Client: The target is a MarR family transcriptional regulator from Cyanobacteriota, and the sequence may be one domain of it.

Target sequence: MASDKIDRILEQWQQELPQVNVAPLAVTGRLLRIARLLEKQRETLLAKYGLSVWSFDVLATLRRQGPPYQLKPTDLYSLLMLSSGAMTNRIDRLEQDGIVVRSRSGSDRRSVIVQLTPKGIALADAVMPVLFAQEGALLSEFATPEEVERLVPLLRRLLLAMDAAE

Starting binder, a minibinder of 81 residues: SNAEILNELEDLAPELARLKLREIDREERGGDGDDDEEEEEEEEDDEEFEELMERFEDLLEQLDNPNIREAFEQFEEFILS

Consultant: Every structure and every outcome discussed here is computed, not measured, so any predicted effect on binding may turn out to be wrong.

Client: The first candidate carries two substitutions on the binder's helix 1, A3R and I24V. How does it fare?

Consultant: It is favored by the calculation, and both substitutions enter the template. The binder's Ala3 has no steady contact with the target, whereas Arg3 forms a salt bridge with the target's Glu141. Ile24 touches the target's Pro118, Lys119 and Ala122 only loosely; the smaller Val24 settles against Pro118. The binder's Glu10 also gains a hydrogen bond to the target's Gln134. The new charge pairing probably helps, but the two changes are not separated.

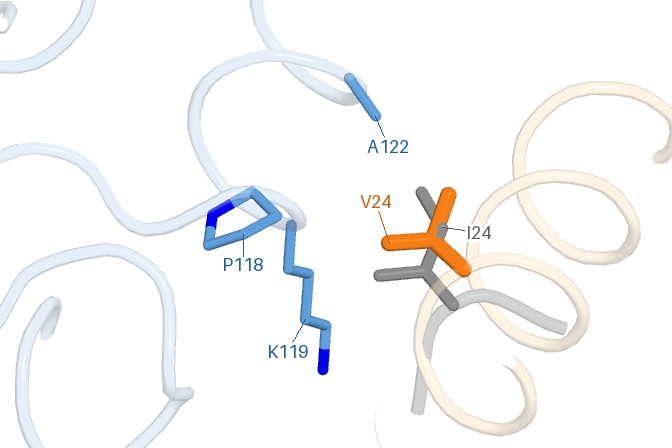
Close-up of I24V with the target's Pro118, Lys119 and Ala122; the old side chain is gray, the new one orange and the target's residues blue. These views use one predicted model apiece and draw its polar contacts as dashes; the description keeps to bonds found in a majority of the models.

Client: Next, P14Q, also on helix 1. What does it do?

Consultant: P14Q is predicted to be deleterious, so the template stays as it is. The binder's Pro14 rests on the target's Lys48 and Tyr49. Gln14 keeps both contacts and adds a side-chain hydrogen bond to the backbone of Lys48, yet the salt bridge between the binder's Asp25 and the target's Lys119 disappears. That loss may outweigh the gain.

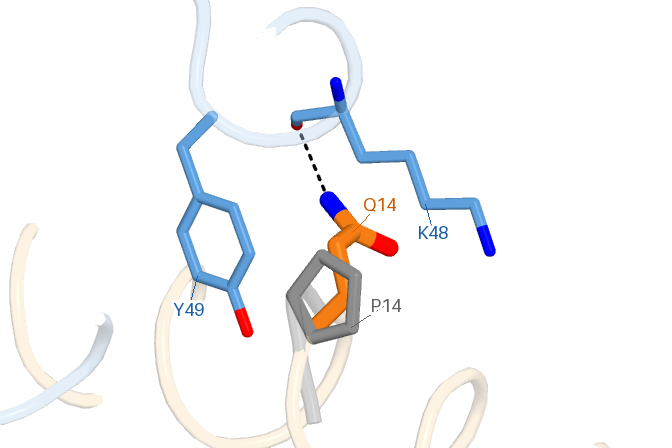
Close-up of P14Q with the target's Lys48 and Tyr49.

Client: On helix 3, near the binder's C-terminus, the candidate is F78I. Better or worse?

Consultant: Neither: F78I is predicted to be neutral and is not carried forward. The binder's Phe78 lies against the target's Ala122, Asp125 and Ala126, while the smaller Ile78 keeps only Asp125. Elsewhere, the binder's Val24 and Asp25 gain packing on the target's Lys119, but Glu10 loses its hydrogen bond to Gln134. These shifts may roughly cancel.

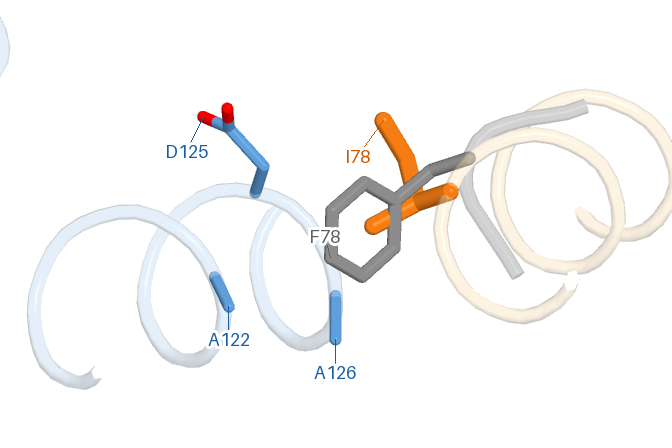
Close-up of F78I with the target's Ala122, Asp125 and Ala126.

Client: A13S on helix 1 comes together with F72E on helix 3. What happens?

Consultant: The pair ranks far lower, and the template is unchanged. In the template, the binder's Ala13 has only light contact with the target's Tyr49 and Val130, while Phe72 packs against Val130 and Ala133. The candidate is not placed reliably on the target, so it offers no new contacts to read. Putting a charged Glu72 where an aromatic ring met nonpolar side chains is a likely contributor, though the pair does not isolate it.

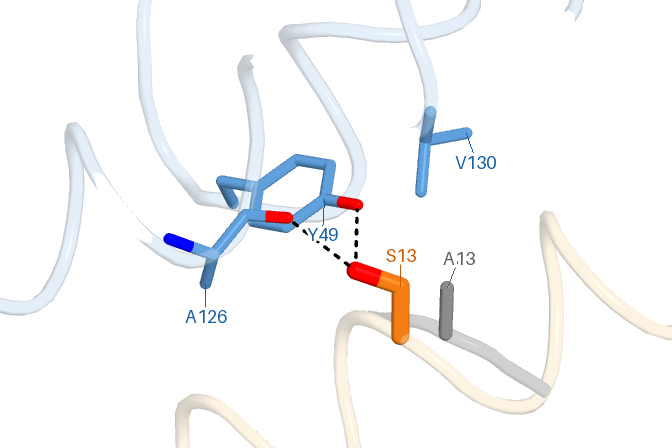
Close-up of A13S with the target's Tyr49, Ala126 and Val130.

Client: E10D on helix 1 and F75I on helix 3 are also tried as a pair. Does the calculation like them?

Consultant: No, they are strongly disfavored by the calculation and are dropped. The binder's Glu10 hydrogen-bonds to and packs on the target's Gln134; Phe75 covers Ala126, Pro129 and Val130. Again the model gives no dependable placement. Both new side chains are smaller than the old ones, which may leave contacts unfilled, but neither can be blamed alone.

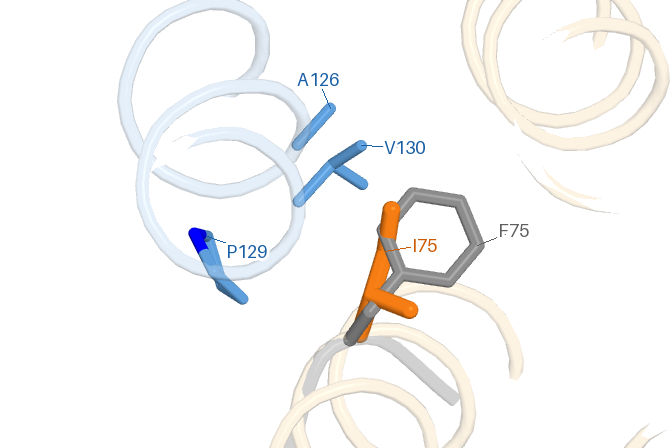
Close-up of F75I with the target's Ala126, Pro129 and Val130.

Client: V24P returns to helix 1, at a position already altered. What is its effect?

Consultant: V24P is predicted to be strongly deleterious, so Val24 stays. The template's Val24 packs on the target's Pro118; with Pro24, no trustworthy bound arrangement emerges. Here a single substitution is responsible. Proline fits poorly within a helix because its backbone nitrogen has no hydrogen to donate, so a disturbed helix 1 is the probable cause.

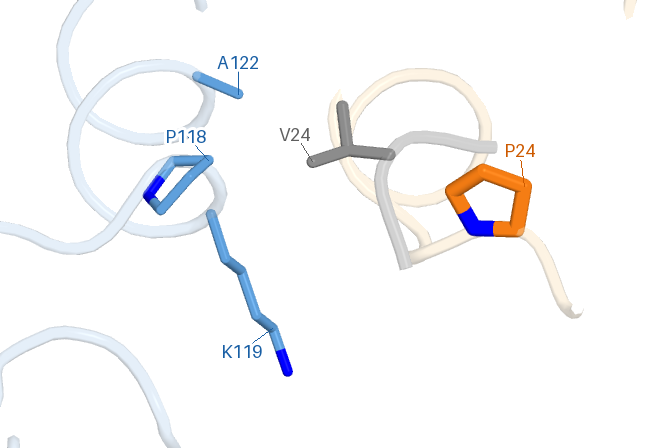
Close-up of V24P, laid onto the earlier design's pose, with the target's Pro118, Lys119 and Ala122.

Client: A13S appears again, now with D25P, both on helix 1. And this time?

Consultant: This candidate also ranks far lower, leaving the template intact. The binder's Asp25 makes a salt bridge with the target's Lys119, which proline cannot make, and its placement on the target is once more unreliable. Pro25 removes a charge and may also disturb the helix. Because Ser13 has a different partner each time, its own effect remains unknown.

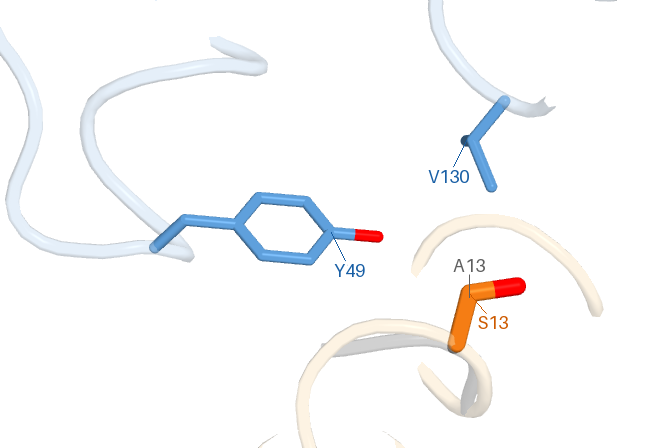
Close-up of A13S with the target's Tyr49 and Val130.

Client: A17T is a lone substitution in the middle of helix 1. How does it rank?

Consultant: It ranks higher, and Thr17 joins the template. The binder's Ala17 packs only on the target's Tyr49; Thr17 keeps that contact and adds Ala126. The binder's Val24 and Asp25 also gain packing on the target's Lys119. Threonine's modest extra size plausibly fills space that alanine leaves open.

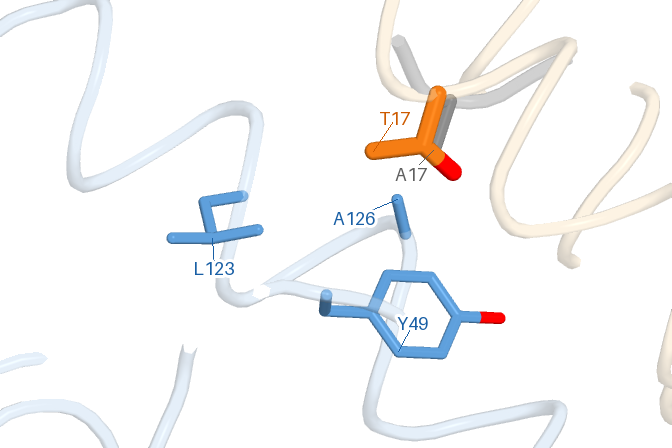
Close-up of A17T with the target's Tyr49, Leu123 and Ala126.

Client: Two methionines come next: L21M on helix 1 and A71M on helix 3. Are they an improvement?

Consultant: Together they are disfavored by the calculation, and neither is kept. The binder's Leu21 touches the target's Lys119, Ala122 and Leu123; Met21 loses Lys119. Met71 holds Ala71's contact with Ala133 and adds Phe132. There are other gains, including a hydrogen bond from the binder's Asn65 to the target's Ser140, but Asp25 loses its packing on Lys119. The contacts do not clearly explain the lower ranking.

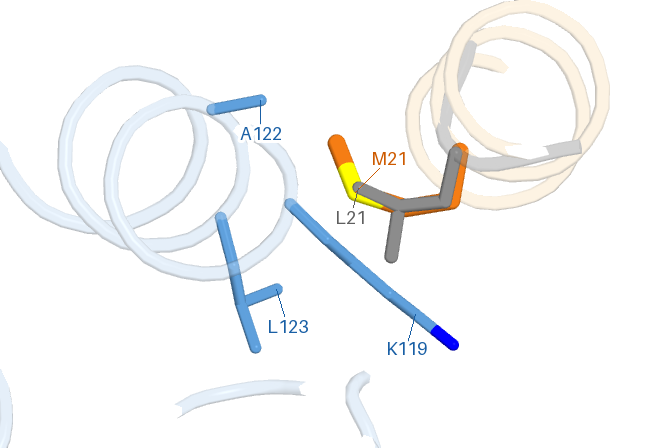
Close-up of L21M with the target's Lys119, Ala122 and Leu123.

Client: What about E10T on helix 1 with I68F on helix 3?

Consultant: The pair is predicted to be deleterious, so the template holds. The binder's Thr10 has only loose contacts around the target's Leu45, Lys48, Val130 and Gln134, without Glu10's hydrogen bond to Gln134. Phe68 packs on the target's Ala137, just as Ile68 does. The lost hydrogen bond may matter, although the larger Phe68 could contribute too.

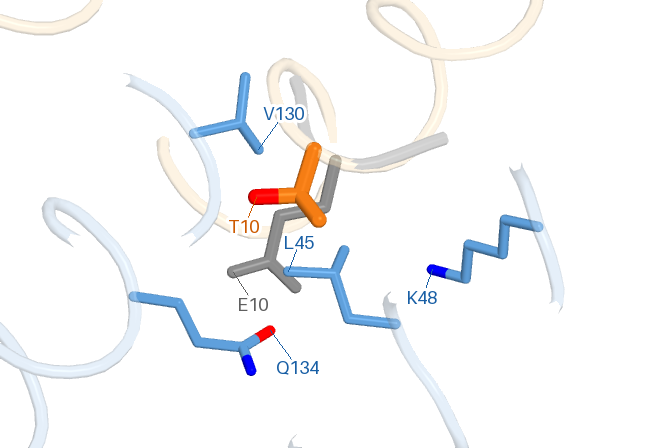
Close-up of E10T with the target's Leu45, Lys48, Val130 and Gln134.

Client: E10S and P14F, both on helix 1, form the next candidate. Where does it land?

Consultant: It ranks lower and is set aside. The binder's Ser10 exchanges the hydrogen bond to the target's Gln134 for one to Lys48, while Phe14 still packs on Lys48 and Tyr49, as Pro14 does. Meanwhile, the binder's Leu21 loses Ala122 and Leu123, and Val24 loses Lys119. This weakened nonpolar packing may explain the result, but which substitution causes it is unclear.

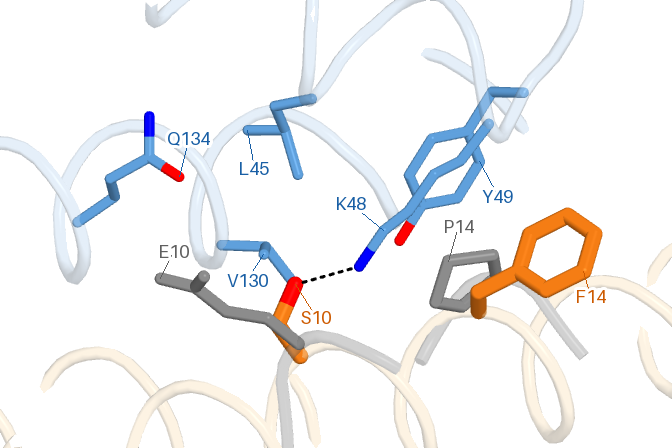
Close-up of E10S and P14F with the target's Leu45, Lys48, Tyr49, Val130 and Gln134.

Client: R3Y and T17I change two positions that were altered earlier. What is the verdict?

Consultant: The combination is strongly disfavored by the calculation; Arg3 and Thr17 remain. The template's Arg3 pairs with the target's Glu141, and Thr17 packs on Tyr49 and Ala126. The candidate has no reliable placement, so its new contacts are unknown. Tyr3 cannot supply arginine's positive charge, a plausible part of the problem, but the share due to Ile17 is unresolved.

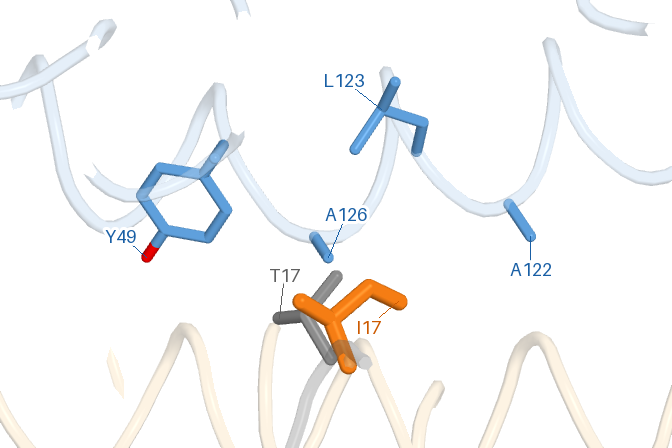
Close-up of T17I with the target's Tyr49, Ala122, Leu123 and Ala126.

Client: On helix 3, I68V is paired with A71N. Does the template change?

Consultant: Yes, the pair is predicted to be beneficial, and both substitutions are carried forward. The binder's Val68 keeps Ile68's contact with the target's Ala137 and adds Ala133. Asn71 keeps Ala71's contact with Ala133 and adds Pro129. The binder's Asn65 also gains a hydrogen bond to the target's Ser140. The broader contact probably helps, with credit shared between the two.

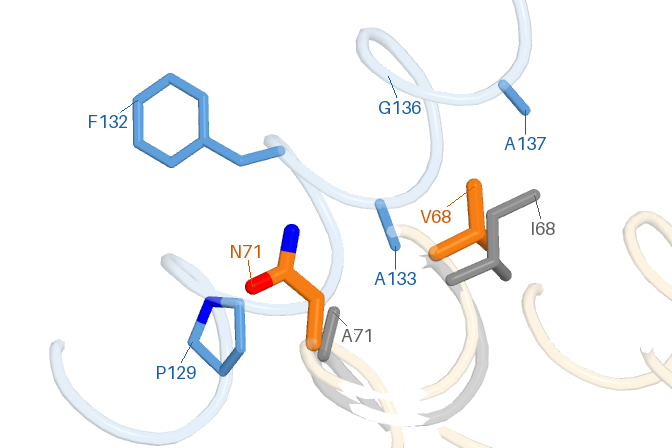
Close-up of I68V and A71N with the target's Pro129, Phe132, Ala133, Gly136 and Ala137.

Client: L6H swaps a nonpolar residue for a polar one near the start of helix 1. What does that do?

Consultant: L6H makes almost no difference to the ranking, and the template keeps Leu6. The binder's Leu6 packs on the target's Ala137; His6 only grazes Ala133, Gln134 and Ala137, and Val68 loses Ala133. Contacts weaken without a matching penalty, which suggests that this edge position contributes little.

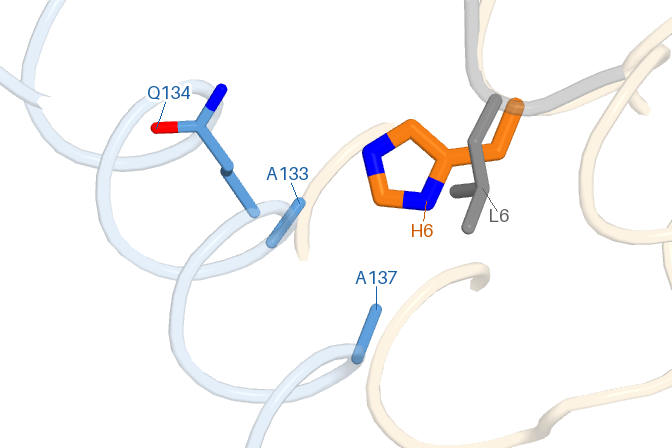
Close-up of L6H with the target's Ala133, Gln134 and Ala137.

Client: E54A on helix 2 is combined with I79V on helix 3. Any effect?

Consultant: The pair is predicted to be neutral and is not adopted. The binder's residue 54 has no steady target contact before or after. Ile79 makes slight contact with the target's Ala126, which the smaller Val79 loses. With so little interface involved, a flat result is unsurprising.

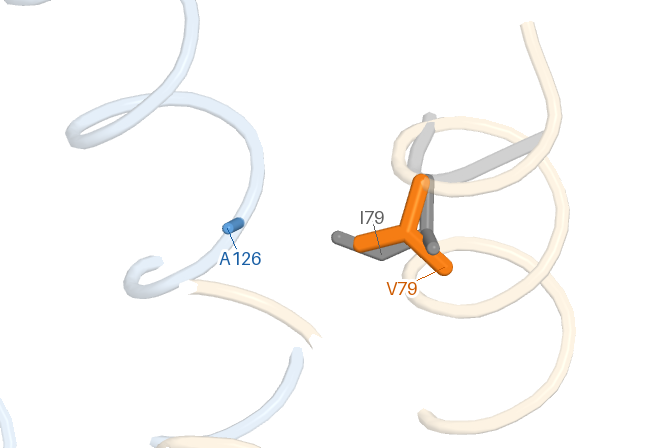
Close-up of I79V with the target's Ala126.

Client: D25E on helix 1 comes with F75H on helix 3. How do they do?

Consultant: They are disfavored by the calculation, so the template stands. The binder's Glu25 preserves both the salt bridge and the packing with the target's Lys119. His75 still touches Ala126, Pro129 and Val130, and its side chain adds a hydrogen bond to Ala126's backbone, but Asn71 loses Pro129. Replacing phenylalanine with a more polar ring may cost some nonpolar burial, though the pair leaves this unproven.

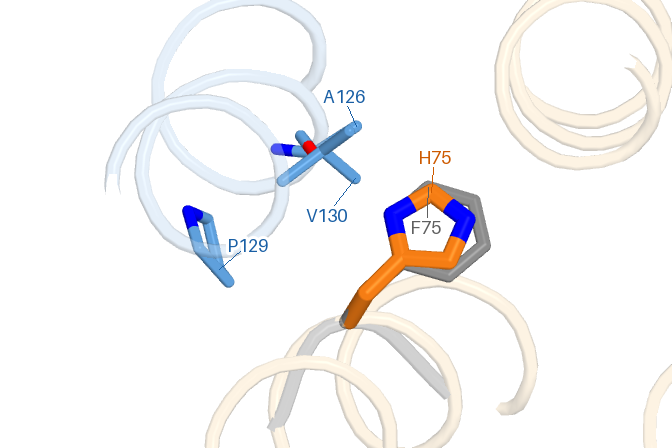
Close-up of F75H with the target's Ala126, Pro129 and Val130.

Client: Which sequence stands as the overall best?

Consultant: It is the template carrying A3R, A17T, I24V, I68V and A71N, which ranks far higher than the starting design by prediction.

Final sequence: SNREILNELEDLAPELTRLKLREVDREERGGDGDDDEEEEEEEEDDEEFEELMERFEDLLEQLDNPNVRENFEQFEEFILS

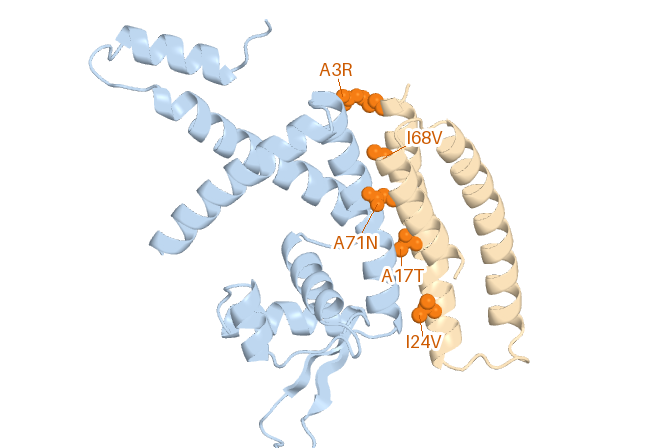
The whole final complex, with the target pale blue, the binder pale orange and the side chains that differ from the start shown as orange spheres.

Client: So what does this target want from a binder?

Consultant: The predictions favor two helices, 1 and 3, sharing the work. On helix 3, the binder's Phe72 and Phe75 cover a nonpolar patch around the target's Ala126, Pro129, Val130 and Ala133. Keeping them aromatic and nonpolar looks prudent, although their replacements were only tested in pairs. Beside them, Val68 and Asn71 suit the surface as a pair.

On helix 1, modest side chains do well: Thr17 against Tyr49 and Ala126, and Val24 against Pro118 and Lys119. Pro14 also seems worth keeping, since glutamine alone ranks lower there. Charge should complement the target: acids at 11 and 25 face Lys48 and Lys119, and Arg3 faces Glu141. Glu10, which bonds to Gln134, ranks lower in every replacement, but always alongside another change.

Proline at 24 is the clearest thing to avoid; at 25 it is suspect. Serine at 13 remains unresolved. Positions 6 and 78 tolerate the single changes tried, so they offer freedom rather than obvious gains.